# Designing an antibody Fv against a Cohnella acetyltransferase

A tryptophan on a β-strand, with a methionine nearby and charged residues around it, marks this site on a GCN5-related N-acetyl-transferase from Cohnella. The structures and binding effects described here are computed estimates, not measurements.

Target sequence: MSALYDNGTPEARPEEEIVAEREGNGYILRGVKGRIGQITYTMADADTWIIDHTSVDGEYRGRGLARQLLNFVVEDAREKGRKIIPSCSYALQQFQADPSLSDVWAEGDASRYSDSYSSNGVESR

Starting Fv: VH: EVQLVESGGGLIQPGGSLRLSCVVSGFTVRRNQMSWIRQAPGKGLEWVSVIFINGDIDYADSVKGRFTISRDSSQNTLYLQMNSLRAEDTAVYYCARTDFSFYAWGQGTLVTVSS VL: DIQMTQSPSPLSASVGDRVTITCQASQDVYDFLNWYQQKPGKAPKLLIHDATFLEAGVPSRFSGSGSGTDFTFTISSLQPEDIATYYCQQFDSVPFTFGGGTKVEIK

Predicted starting complex, target first:
Amino acid sequence: MSALYDNGTPEARPEEEIVAEREGNGYILRGVKGRIGQITYTMADADTWIIDHTSVDGEYRGRGLARQLLNFVVEDAREKGRKIIPSCSYALQQFQADPSLSDVWAEGDASRYSDSYSSNGVESR
Amino acid sequence: EVQLVESGGGLIQPGGSLRLSCVVSGFTVRRNQMSWIRQAPGKGLEWVSVIFINGDIDYADSVKGRFTISRDSSQNTLYLQMNSLRAEDTAVYYCARTDFSFYAWGQGTLVTVSS
Amino acid sequence: DIQMTQSPSPLSASVGDRVTITCQASQDVYDFLNWYQQKPGKAPKLLIHDATFLEAGVPSRFSGSGSGTDFTFTISSLQPEDIATYYCQQFDSVPFTFGGGTKVEIK
């Protein structure tokens, strides 16, 4: 699976300015129509972050934007002495595929933070 | 709608015990960092305890060994068991979700420790 | 433990004034600092998270700046409804300590 492919907005928009902004517990990408992507994380403990969601709107995929979002979080963690549990499927795939991320990888049971409990109806995030 | 409702406060003699409850709706206690924070009458805010998403727990030194935080996913409830209570534990106790920018606070429950 | 020293306390100002509150940490907390507003009889309300980021729905007259050990909270034009006590809190490491608070009053 690749969230980086642009299925809906081919080269017809190469000039569109896409700006990254820190927002809440993550980063967003903002294009001319508003927010087009996001990455979010939460605190697993005082020293460890969980990346729990990464998305880019379908018309913007295929441009490396999801990896750009991941890189912002990774660089923040490095600068601030934190480790990352990549809980969402995109982030996990990237950490597994790229040895350069190993310095911030909090190896552990990522399944402890999976969505399997969300099926019971009380949860909101 | 997010709601946190504390209960279990009251008047207790020194050395006594109380158990505070915080019933949560709109999100799940198991998937969020949860804290207890207290405020003595006329005083500032004091962090008391946290339970992290991974289940790790920490306490302020002033309550360590006497208070126990816990959570019950099936009832979506956070607890604070308070033992060996002292006069200086008198405060309004707040339950809070304390994940980064997703902060939400209950309205608090008053604990008064007095002879 | 990280000590959080907050000043001034208290603070009196007129409606329309620029109000500045500072918070100093005893060690580097990066940008892991929140600002809360508490009105009498109410629970605290998060205004600014991670030193500089305004919570949704919070008026733009509120802002935060700083990183490391020195942090500033600003109300650009004080309004009557801004009468409250303001607290900083670091969340870099447990215990997640609060500043002593700054009571803002209208003179």

Numbering is sequential along each chain, and binder residues are marked VH or VL. Each variant is compared with the parent sequence, the best design up to that point.

## 1. VL F32->L

With VL F32->L, the binder is predicted to bind more tightly. The CDR-L1 phenylalanine packs against target W49, K80 and R82, whereas leucine keeps only K80 and the pose shifts. The smaller side chain may let the Fv settle more comfortably. The change is carried forward.

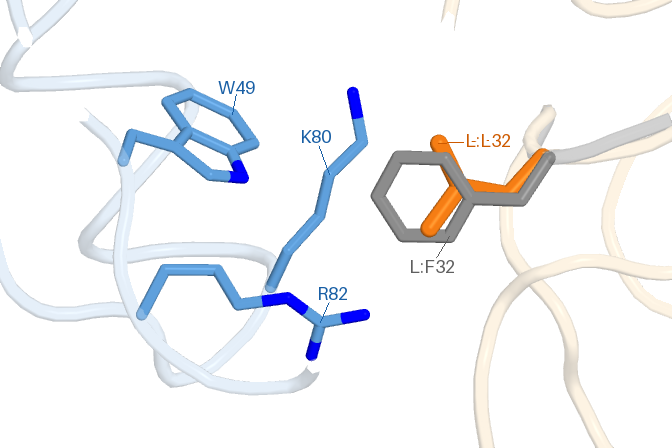
VL F32->L beside target W49, K80 and R82, with the old side chain gray, the new one orange and the target's residues blue. Only one of the repeated predictions is pictured each time, with dashes for its possible hydrogen bonds; only those that persist from model to model count as bonds in the text.

## 2. VL F53->S

With VL F53->S, predicted binding stays about where it is. The CDR-L2 ring rests on target R22, and serine makes no lasting contact, so that packing seems to contribute little. The parent sequence stays.

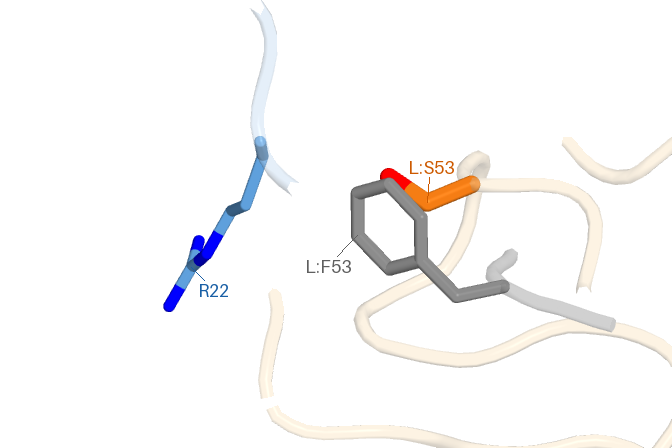
VL F53->S beside target R22.

## 3. VH D99->T/F100->W

Note: VH D99->T/F100->W is expected to strengthen the complex greatly. In CDR-H3, aspartate and threonine both only graze the target near T42. Tryptophan keeps the phenylalanine's packing on target Y41, T42, M43 and W49 but gives up N25, which VH S101 now meets. VH N54 gains a backbone hydrogen bond with target A44, and VH D56 packs on target D45.

The broader indole may cover the strand surface better, though this variant cannot separate the two changes. Both are carried forward.

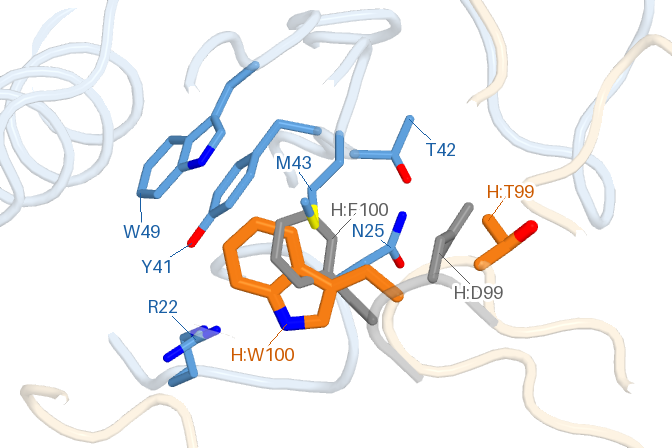
VH D99->T/F100->W with target R22, N25, Y41, T42, M43 and W49.

## 4. VL L32->Y

For VL L32->Y, the model expects binding to fall sharply. Leucine packs on target K80, but the tyrosine variant has no reliable placement. Since leucine also outperforms phenylalanine, this spot may be cramped for an aromatic ring. Leucine stays.

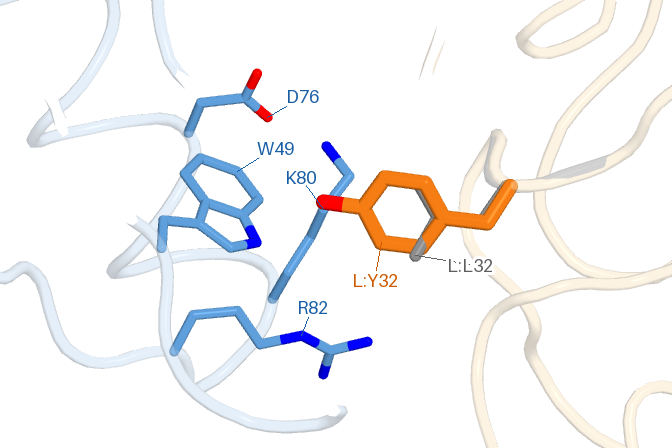
VL L32->Y, laid onto the parent's pose, with target W49, D76, K80 and R82.

## 5. VH F52->D/VL D50->S

Versus the parent sequence, VH F52->D/VL D50->S is predicted to be a far weaker binder. In the parent, VH F52 lies across target M43 through A46, and VL D50 forms a salt bridge with target R22. The variant's pose is uncertain. Placing a carboxylate near target D45 could hurt, as could losing the ring or the bridge. Neither change is kept.

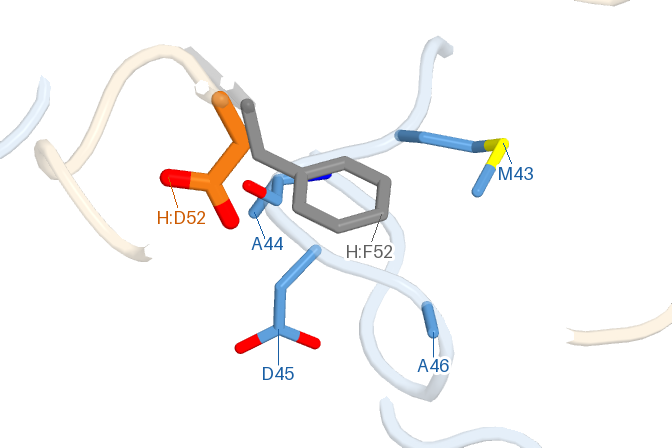
VH F52->D, laid onto the parent's pose, with target M43, A44, D45 and A46.

## 6. VL Y30->N

With VL Y30->N, the modelled association deteriorates markedly. Asparagine still packs on target K80, and VL D50 adds packing on target R22, so the contacts do not explain the drop. A ring may cover the lysine's long aliphatic stem better than a short amide can. Tyrosine stays.

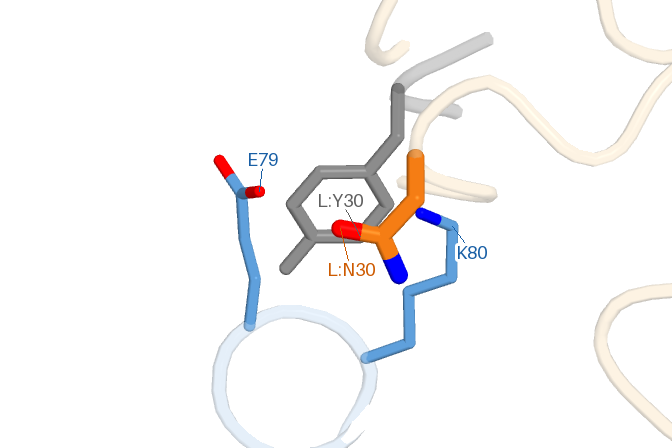
VL Y30->N beside target E79 and K80.

## 7. VH D56->V

With VH D56->V, the binder appears in the prediction to bind more tightly. The CDR-H2 aspartate sits against the like-charged target D45. Valine keeps the packing without the charge, which probably relieves repulsion. Nearby, VH I53 gains a backbone hydrogen bond with target A44, while VH N54 loses one of its bonds to that residue. The change is carried forward.

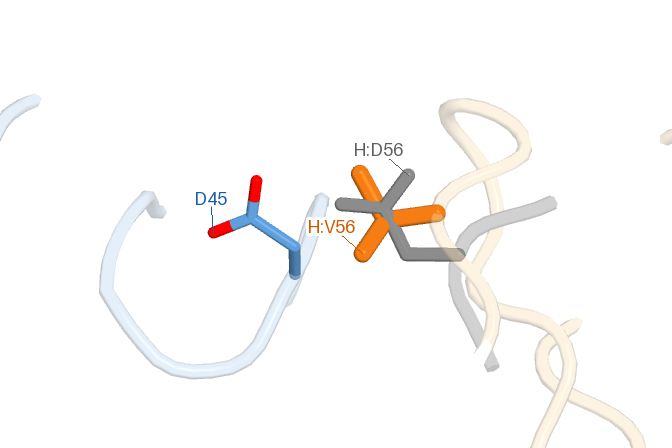
VH D56->V beside target D45.

## 8. VH F52->I

Predicted binding goes down steeply with VH F52->I. The phenylalanine spans target M43 through A46, and with isoleucine the model cannot settle on a pose. Hydrophobicity alone seems insufficient, and the flat ring may be what fits this stretch. The parent sequence stays.

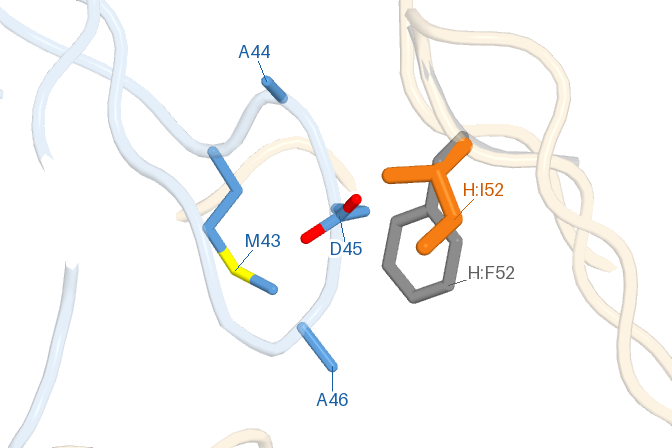
VH F52->I, laid onto the parent's pose, with target M43, A44, D45 and A46.

## 9. VH S101->A/VL Y30->Q

Note: VH S101->A/VL Y30->Q is expected to weaken the complex greatly. In the parent, VH S101 packs on target N25 and hydrogen-bonds to its backbone, while VL Y30 rests on target K80. The variant removes both hydroxyl-bearing side chains and has no dependable pose. The result echoes VL Y30->N, but the serine's share is unknown. Neither change is kept.

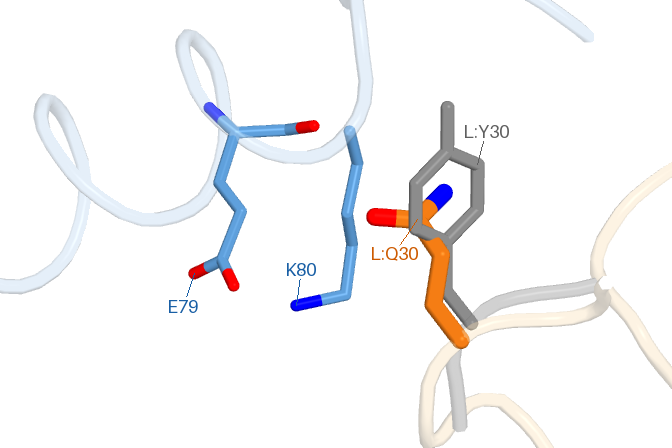
VL Y30->Q beside target E79 and K80.

## 10. VH T99->H/VL D92->E

For VH T99->H/VL D92->E, the model expects a large fall in binding. Where threonine grazes target T42, histidine hydrogen-bonds to target N25 and T42 and reaches R125. Glutamate retains the aspartate's salt bridge and backbone hydrogen bond to target R82.

The pose shifts, however. VH I53 loses its backbone bond with target A44, and VH F102 leaves target N25. The added bulk of either change may unsettle the fit despite the new contacts. Neither is kept.

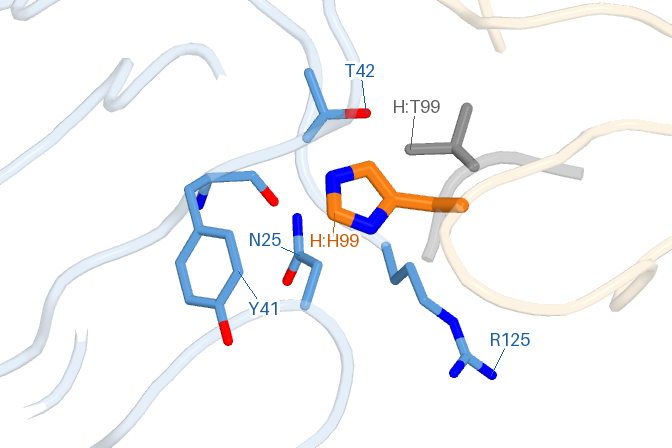
VH T99->H, with the old binder laid onto the new pose, beside target N25, Y41, T42 and R125.

## 11. VL D92->N

Versus the parent sequence, VL D92->N is predicted to be about as good a binder. This CDR-L3 position keeps its backbone hydrogen bond to target R82, and a further hydrogen bond replaces the salt bridge. The charge therefore seems dispensable. The parent sequence stays.

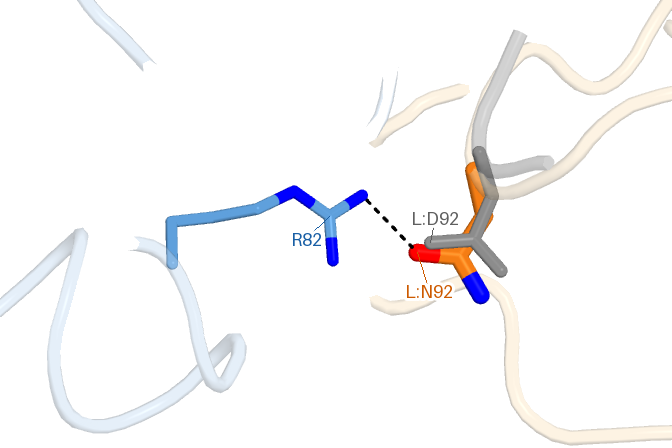
VL D92->N beside target R82.

## 12. VH I53->V/N54->G

With VH I53->V/N54->G, the modelled association roughly holds. The smaller residues only brush the target, losing the backbone bonds with target A44, the packing on Y113 and the hydrogen bond to D45. New packing of VH W100 on target N25 and VL F96 on target A46 may compensate. The parent sequence stays.

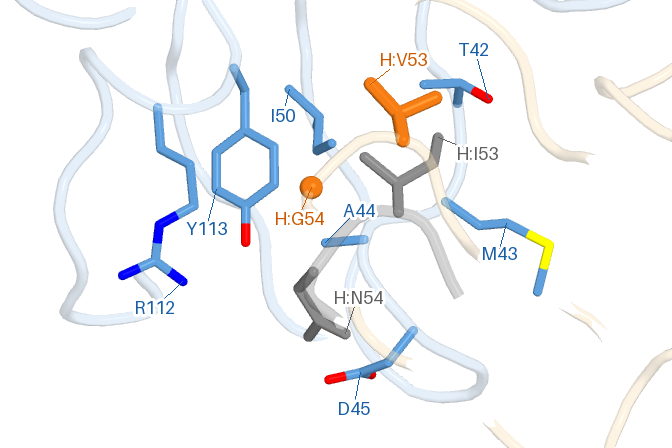
VH I53->V/N54->G with target T42, M43, A44, D45, I50, R112 and Y113.

## 13. VH F27->L

With VH F27->L, the binder is predicted to bind far less tightly. Neither side chain holds a contact with the target, yet VH F52 loses target M43 and VH F102 loses target N25. The effect is presumably indirect, with this CDR-H1 ring supporting the shape of the binding loops. Phenylalanine stays.

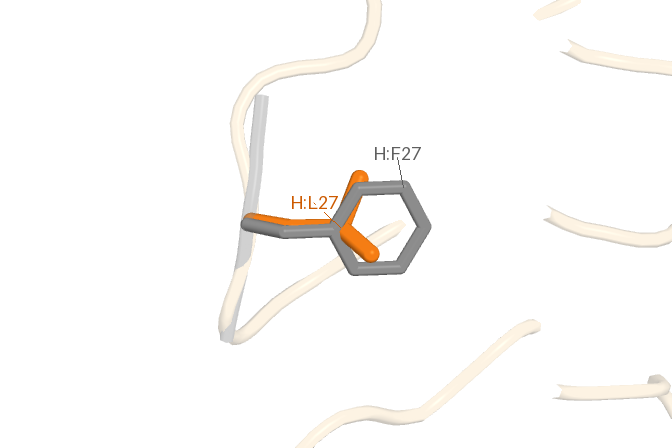
VH F27->L, with the old binder laid onto the new pose and no target residue close enough to draw.

## 14. VH W100->F

With VH W100->F, predicted binding goes down. Phenylalanine keeps target Y41, T42 and M43 but trades W49 for N25. The pose shifts, and the backbone-to-backbone bonds of VH I53 and N54 with target A44 disappear. This isolated reversal supports a real contribution from the larger indole in variant 3. Tryptophan stays.

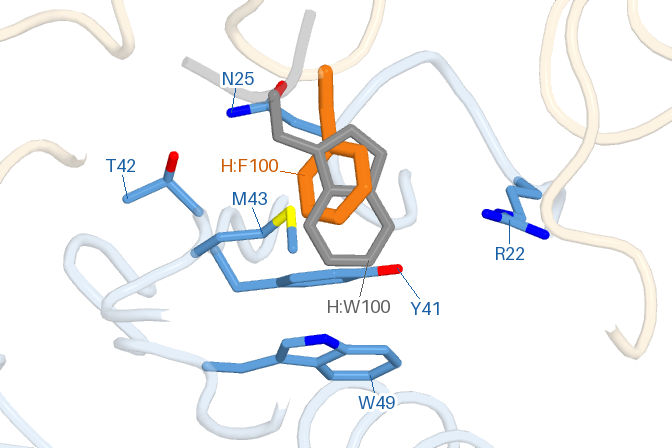
VH W100->F with target R22, N25, Y41, T42, M43 and W49.

## What the predictions favor

The best design overall is variant 7, carrying VH D56->V/D99->T/F100->W and VL F32->L. Its interface is modelled with confidence, and its predicted binding is far better than that of the starting Fv.

Final Fv: VH: EVQLVESGGGLIQPGGSLRLSCVVSGFTVRRNQMSWIRQAPGKGLEWVSVIFINGVIDYADSVKGRFTISRDSSQNTLYLQMNSLRAEDTAVYYCARTTWSFYAWGQGTLVTVSS VL: DIQMTQSPSPLSASVGDRVTITCQASQDVYDLLNWYQQKPGKAPKLLIHDATFLEAGVPSRFSGSGSGTDFTFTISSLQPEDIATYYCQQFDSVPFTFGGGTKVEIK

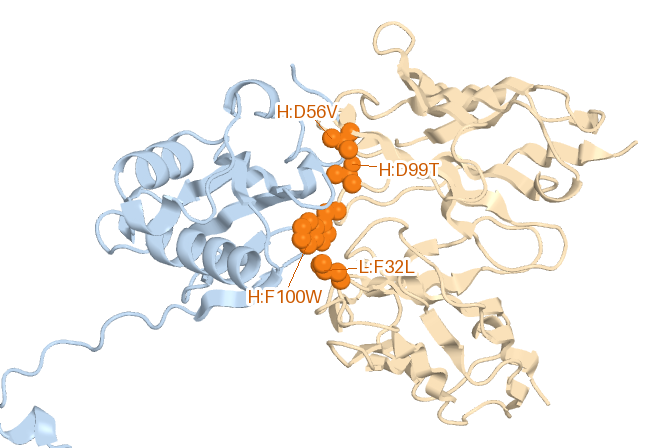
The whole final complex, with the target pale blue, the binder pale orange and side chains that differ from the start as orange spheres.

The predictions favor an interface carried by aromatic rings: tryptophan at VH 100 against target Y41 through M43 and W49, phenylalanine at VH 52 along target M43 through A46, and tyrosine at VL 30 on target K80. Beside them, they prefer leucine at VL 32 and an uncharged valine at VH 56, facing target D45. VL 53 and the VH 53/54 pair tolerate smaller residues, and VL 92 accepts a neutral amide.

They argue against acidic side chains near target D45, aromatics at VL 32, and replacing the rings at VH 52 or VL 30. VH F27 is also best left alone, even though it lies outside the interface.